User: The target is RelE, an addiction module toxin from Mycobacteriaceae, and the binder is a nanobody.

Target sequence: MADRDAQPWRIELSKEVDQWLDTLPLKAKAQAVRALDLLSERGTELGMPHSRKLADRLWELRFRCERVNQRITSTVEPKRRIITLTTFGKQRNNKRKEVQRARNVLRRHRGDSR

Starting nanobody: EVQLVESGGGLVQPGGSLRLSCAASGRTFSDYLMAWFRQAPGQEREFVAGIYRNGGSTLYADSVRGRFTNSRDNSKNTLYLQMNSLRAEDTAVYYCAAAPLIVETGRGYRVLLDYWGQGTLVTVSS

In silico complex, binder last:
Amino acid sequence: MADRDAQPWRIELSKEVDQWLDTLPLKAKAQAVRALDLLSERGTELGMPHSRKLADRLWELRFRCERVNQRITSTVEPKRRIITLTTFGKQRNNKRKEVQRARNVLRRHRGDSR
Amino acid sequence: EVQLVESGGGLVQPGGSLRLSCAASGRTFSDYLMAWFRQAPGQEREFVAGIYRNGGSTLYADSVRGRFTNSRDNSKNTLYLQMNSLRAEDTAVYYCAAAPLIVETGRGYRVLLDYWGQGTLVTVSS
Repeated sequence: MADRDAQPWRIELSKEVDQWLDTLPLKAKAQAVRALDLLSERGTELGMPHSRKLADRLWELRFRCERVNQRITSTVEPKRRIITLTTFGKQRNNKRKEVQRARNVLRRHRGDSR
Repeated sequence: EVQLVESGGGLVQPGGSLRLSCAASGRTFSDYLMAWFRQAPGQEREFVAGIYRNGGSTLYADSVRGRFTNSRDNSKNTLYLQMNSLRAEDTAVYYCAAAPLIVETGRGYRVLLDYWGQGTLVTVSS
């Protein structure tokens, strides 16, 4: 009864993530869409291995995109909205750089949303 | 694979009503989010309404909110768009779409991994 009234989480794609999706061949795109669909259904209840908190108000969605361990970073907004920020393929030593980049994008997003 | 066929378009006067239908064939209608888009000549296709697979949640473009009602009947594999208080600017070819996901972008709502019908023309003119 209660879940009949629940809405999926609304997902907003940043320009970066939207453009990245357009670069993908069909199989990789299907994997990305499945991950985003899971995020839309579960929202903040999605946990490891699919989602991880990186920093204050910063999360990463984790999935395989063909042979790449892909990440999409995001933040949670009011009214069941999730705003994507950046995307990157995980490499041996790129996580710290990519997390900082995502934090910078989040800061700009929050500044623009005032 | 899903095939979609729209029907119910036609000529109507301003202030009038029409109901569009989208019949789905193939597999798994209940597994898809369903949506309506429209395209006027020379314009980009724009989102009109969406309805999630649970049937309870709907999305509307601001330009149609309050006038259009999107609904689905999973037992008949059919999507409906009830259009009331029609205006000249509603004139367009209306397309049905099926997709696992809809997202918001800077360019509007976008369906991902989607199937489309061939469209039905709605003309609103006095």

Where is the site?

Reply: It spans the target's loop around P8, the strand from R10 to L13, and helical residues including D18, D22, V33 and D37. The nanobody reaches it with CDR2 and CDR3. Numbering is sequential along each chain, not an antibody scheme. All structures and outcomes here are computed, with no binding measured.

User: Each round alters the incumbent, the best nanobody so far. What does R53M do in CDR2?

Reply: It brings a large predicted loss. R53 forms a salt bridge with the target's D37, which neutral methionine cannot replace. No reliable binding pose emerges, so the starting design stays.

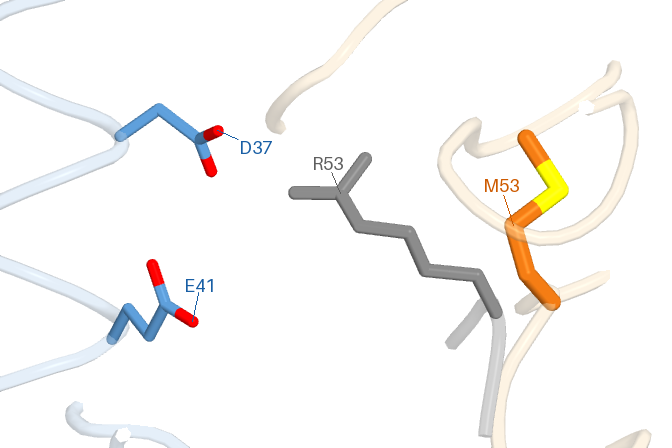
R53M is shown near the target's D37 and E41, with the old side chain gray, the new one orange and target residues blue. Here and below, any dashes link polar atoms that lie close in one sampled model; the text goes by what most predictions agree on, which may be fewer bonds.

User: What about E104R/L113Y in CDR3?

Reply: Computed binding goes down sharply. E104 makes backbone hydrogen bonds to the target's I11 and L13 and a salt bridge to R10, while L113 rests against its K29, A30 and V33. Arginine might repel R10 and tyrosine might crowd the helix, but the pose is uncertain and neither substitution can be singled out.

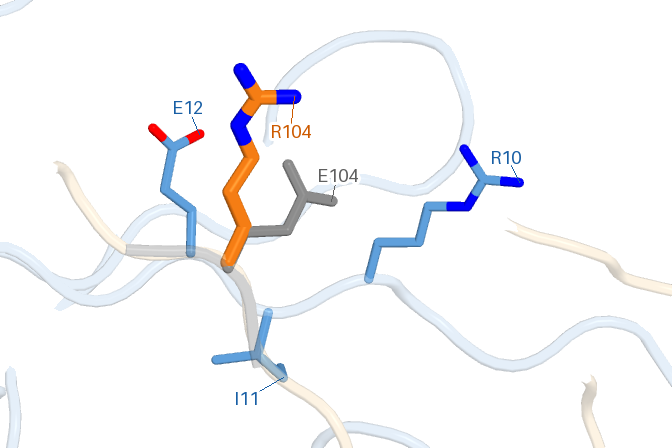
E104R is shown with the target's R10, I11 and E12.

User: And Y52I in CDR2?

Reply: It ranks worse. Both side chains touch the target's P8, but a flat aromatic ring probably stacks against proline better than branched isoleucine does.

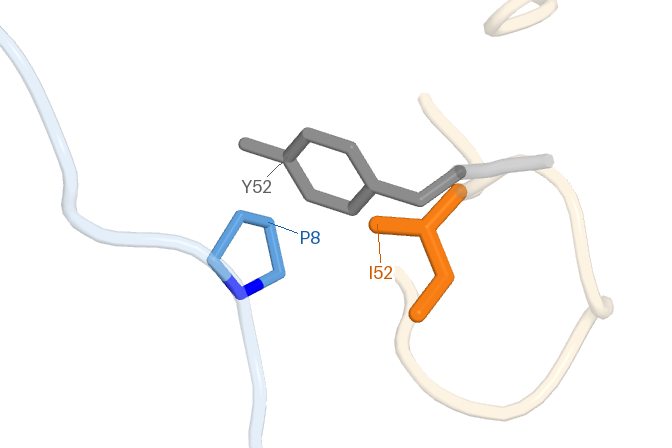
Y52I is shown beside the target's P8.

User: How does R53F fare?

Reply: It is expected to reduce affinity. Phenylalanine gives up the salt bridge to the target's D37 and finds no lasting contact, while the binder's L113 loses the target's K29. As with methionine, the missing positive charge is the likely cause.

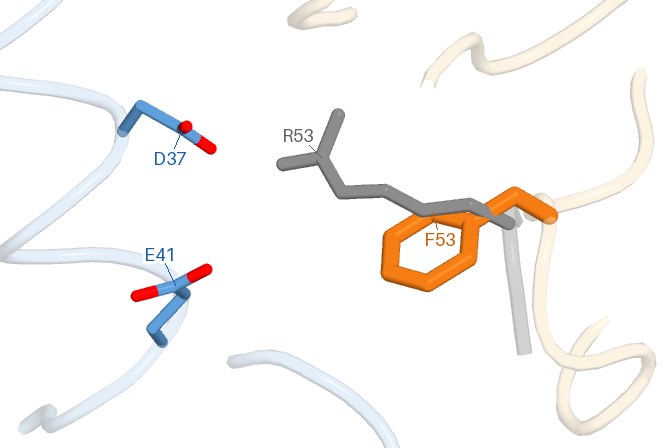
R53F appears with the target's D37 and E41.

User: What happens with S57Q/V103W?

Reply: The pair comes out behind in the prediction. In CDR2, S57 grazes the target's A6, Q7 and P8, whereas glutamine holds no contact. In CDR3, V103 nestles against the target's I11 and L13. Tryptophan bonds to the I11 backbone and to D37 and touches L13, V33 and L36, but in a different pose. Its bulk may displace the loop, though the two effects cannot be separated.

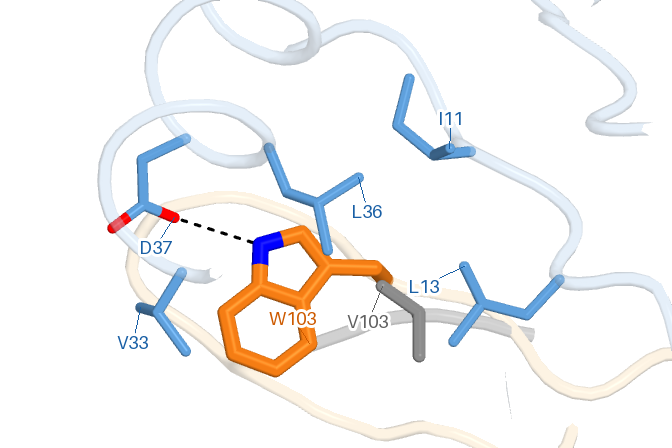
V103W is shown among the target's I11, L13, V33, L36 and D37.

User: And L113P?

Reply: That is a predicted loss. Leucine covers the target's K29, A30 and V33, and proline keeps none of those contacts. It probably lacks the reach, and may also constrain the loop.

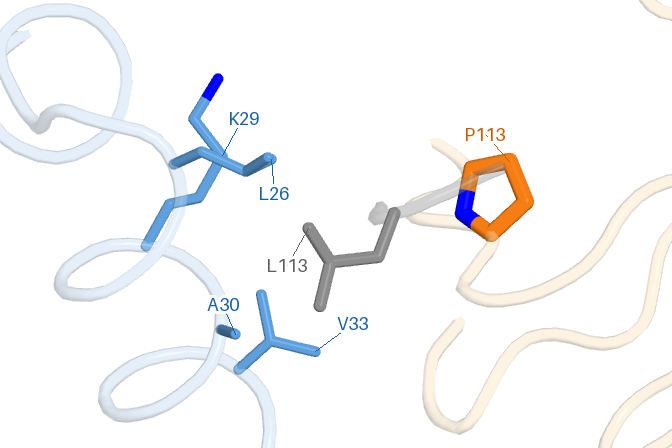
L113P is drawn with the target's L26, K29, A30 and V33.

User: What does Y52W do?

Reply: Computed binding is about unchanged. Tryptophan sits on the target's P8 as tyrosine does, and the binder's L59 picks up the target's R10. This fits a preference for an aromatic ring, but the starting design remains the incumbent.

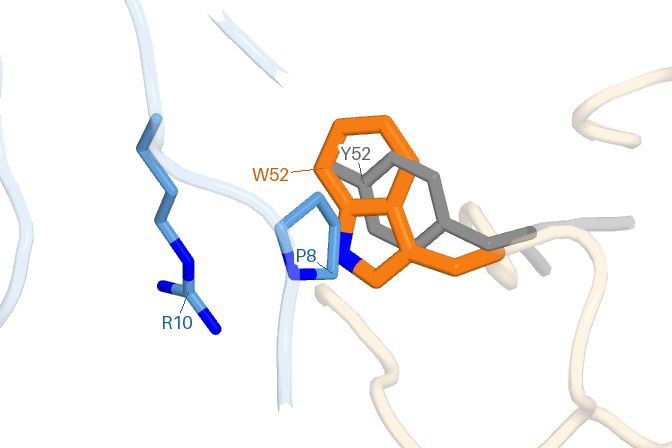
Y52W appears with the target's P8 and R10.

User: How about P100Q in CDR3?

Reply: It is expected to enhance affinity greatly. Proline only brushes the target's V33 and D37, while glutamine lies against both and hydrogen-bonds to D37. Its length and amide seem suited to this mix of nonpolar surface and acid. Meanwhile, the binder's L113 loses the target's K29, and R53 nears the like-charged R4 of the target. P100Q is carried forward.

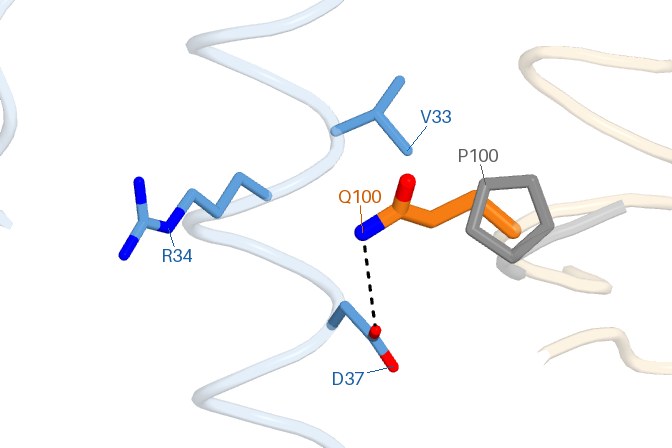
P100Q is shown with the target's V33, R34 and D37.

User: What does E104K do on that incumbent?

Reply: It ranks about level and is not kept. Here E104 already lacks its salt bridge to the target's R10. Lysine removes the like-charge pairing with the target's E12 but still lies against it, and preserves the backbone bonds to I11 and L13. The backbone seems to matter more than the charge.

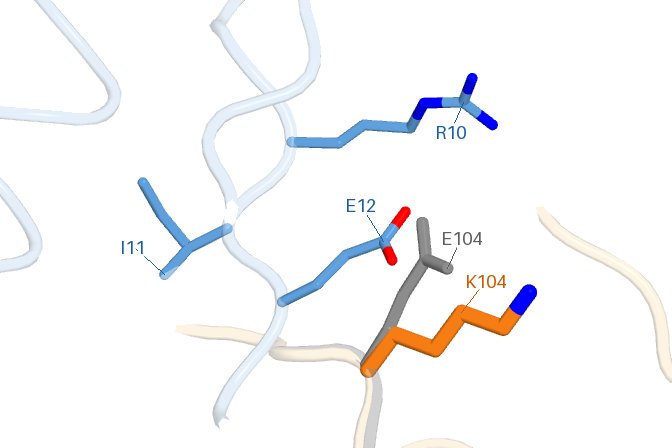
E104K is drawn beside the target's R10, I11 and E12.

User: And S57D/E104K together?

Reply: Computed binding goes up. S57 has no stable contact, whereas aspartate touches the target's Q7 and forms a salt bridge with R10. K104 keeps the backbone bonds as before, and the binder's R53 is no longer close to the target's R4. Since E104K alone makes little difference, S57D probably supplies the gain, perhaps with help from lysine. Both join the incumbent.

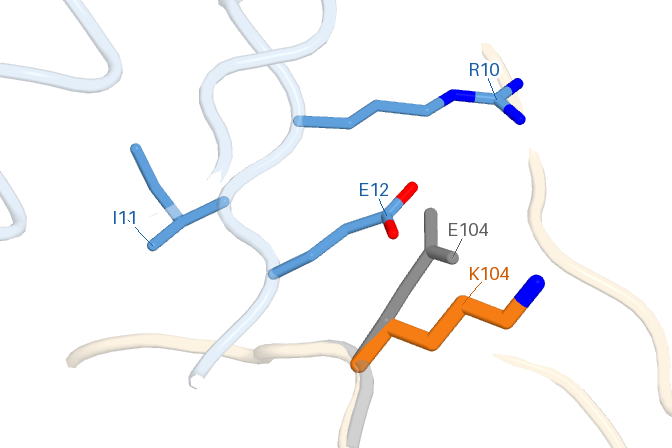
The E104K substitution of this pair is shown with the target's R10, I11 and E12.

User: What about G56I in CDR2?

Reply: It comes out ahead in the prediction and is kept. Neither residue makes steady contact with the target. Elsewhere, the binder's Q100 gains packing against the target's D37, while D57 loses its bridge to R10 and L101 loses V33. These contacts do not explain the gain, though replacing flexible glycine might reshape the loop.

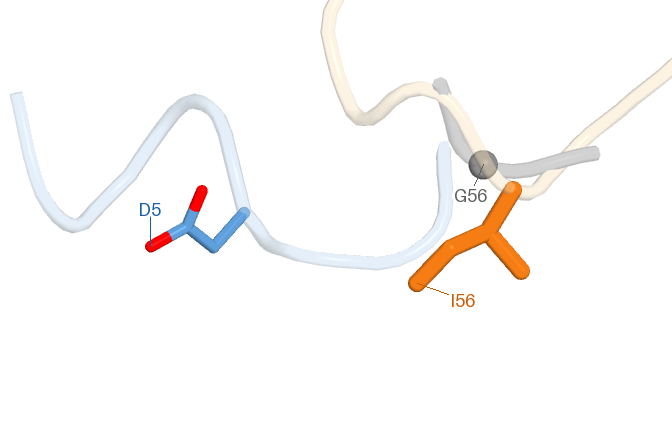
G56I is shown with the target's D5.

User: What does Q100P do?

Reply: It ranks far worse. Restoring proline removes the hydrogen bond to the target's D37 and leaves only glancing contact there and at V33. The binder's L101 also trades D37 for V33. This mirrors the earlier substitution and supports a direct role for glutamine.

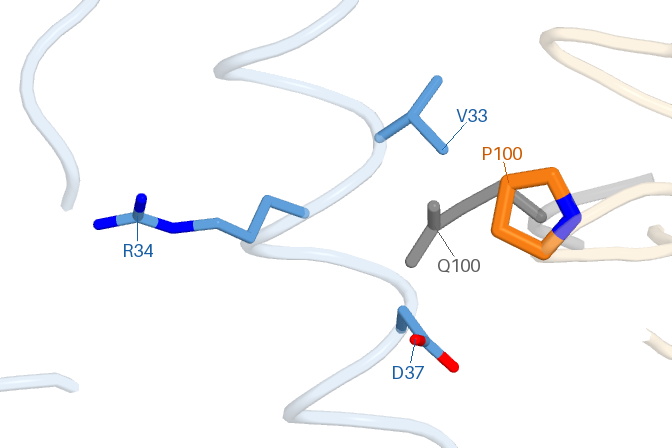
Q100P appears with the target's V33, R34 and D37.

User: And Y52E/L59G in CDR2?

Reply: The predicted loss is large. Y52 rests on the target's P8 and L59 on its R10, and no dependable pose is found once both are replaced. Losing the ring and the leucine side chain plausibly strips CDR2 of its packing, but the share of each is unknown.

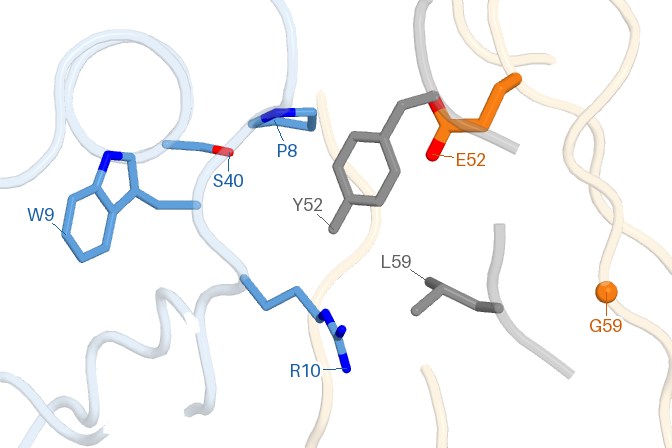
Y52E/L59G is shown with the target's P8, W9, R10 and S40.

User: How does R53Y/L101F fare?

Reply: It falls far behind in the prediction. In the incumbent, R53 pairs with the target's D37, and L101 in CDR3 lies against L36 and D37. The variant docks differently, with Y53 at the target's K15 and Q19 and F101 at its E12, L13, S14 and I83. Losing arginine fits the earlier results, so phenylalanine's own effect is unclear.

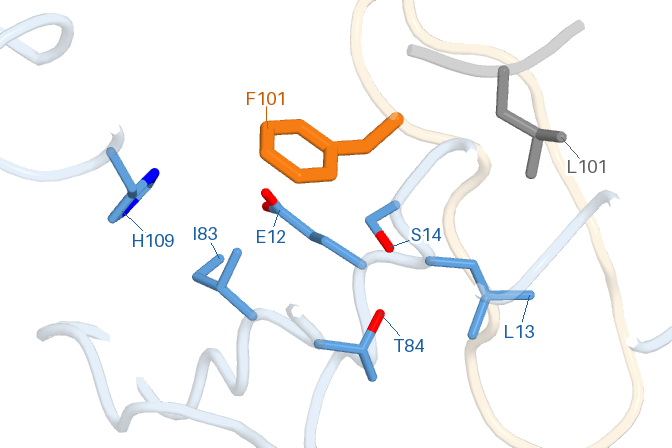
L101F is shown, with the old binder overlaid on the new pose, near the target's E12, L13, S14 and I83.

User: What about T105R/R110K in CDR3?

Reply: Predicted affinity hardly moves, so the incumbent stays. T105 touches the target's L13 and D18, and arginine adds S14, K15 and a salt bridge to D18. K110 preserves R110's bridges to the target's D18 and D22 without its closeness to K29. The binder's R107 already serves this acidic patch, so further charge may add little.

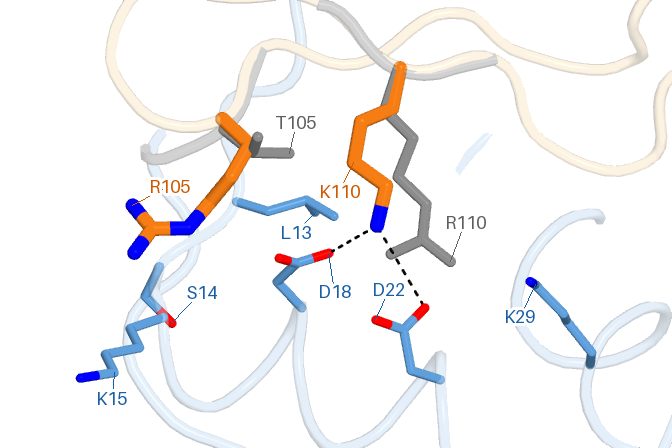
T105R/R110K is drawn with the target's L13, S14, K15, D18, D22 and K29.

User: And T105I?

Reply: It ranks much the same and is not adopted. Isoleucine touches the target's L13 and D18 just as threonine does, suggesting that the hydroxyl is dispensable.

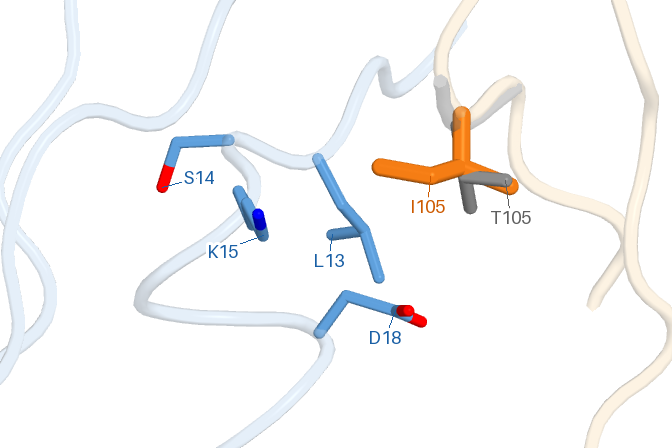
T105I appears with the target's L13, S14, K15 and D18.

User: Which design is best overall?

Reply: The one carrying G56I/S57D/P100Q/E104K. It ranks far better than the start in predicted binding, and its modelled interface is confident.

Final nanobody: EVQLVESGGGLVQPGGSLRLSCAASGRTFSDYLMAWFRQAPGQEREFVAGIYRNGIDTLYADSVRGRFTNSRDNSKNTLYLQMNSLRAEDTAVYYCAAAQLIVKTGRGYRVLLDYWGQGTLVTVSS

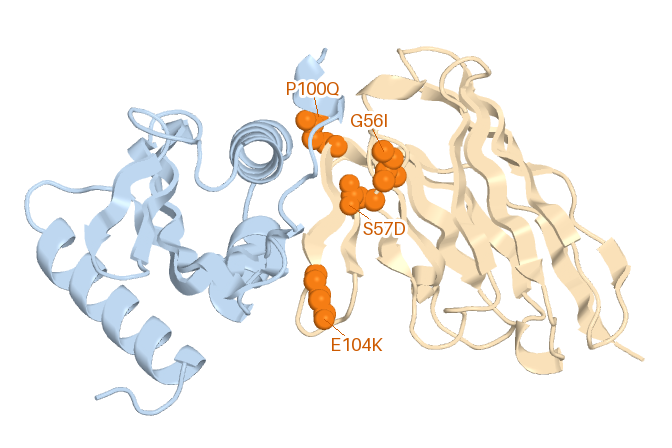
The final complex shows the target in pale blue and the binder in pale orange, with side chains that differ from the start as orange spheres.

User: What does this target want from a binder?

Reply: The predictions favor engaging the target's D37 with both a positive charge at binder position 53 and a hydrogen-bonding glutamine at 100. They favor an aromatic ring at 52 against the target's P8, and leucine at 113 against its A30 and V33. I56 and D57 are also favored, for less certain reasons.

The best model keeps the binder's aliphatic L101, V103 and L112 on the target's I11, L13, V33 and L36, with L59 on R10. Binder position 104 pairs with the target's strand through its backbone and accepts glutamate or lysine. Basic side chains at 107 and 110 meet the target's D18 and D22, while 105 appears tolerant.

The predictions disfavor uncharged replacements at 53, proline at 100 or 113, and loss of the ring at 52. Larger aromatics at 101, 103 or 113 call for caution, though each appears only alongside another substitution.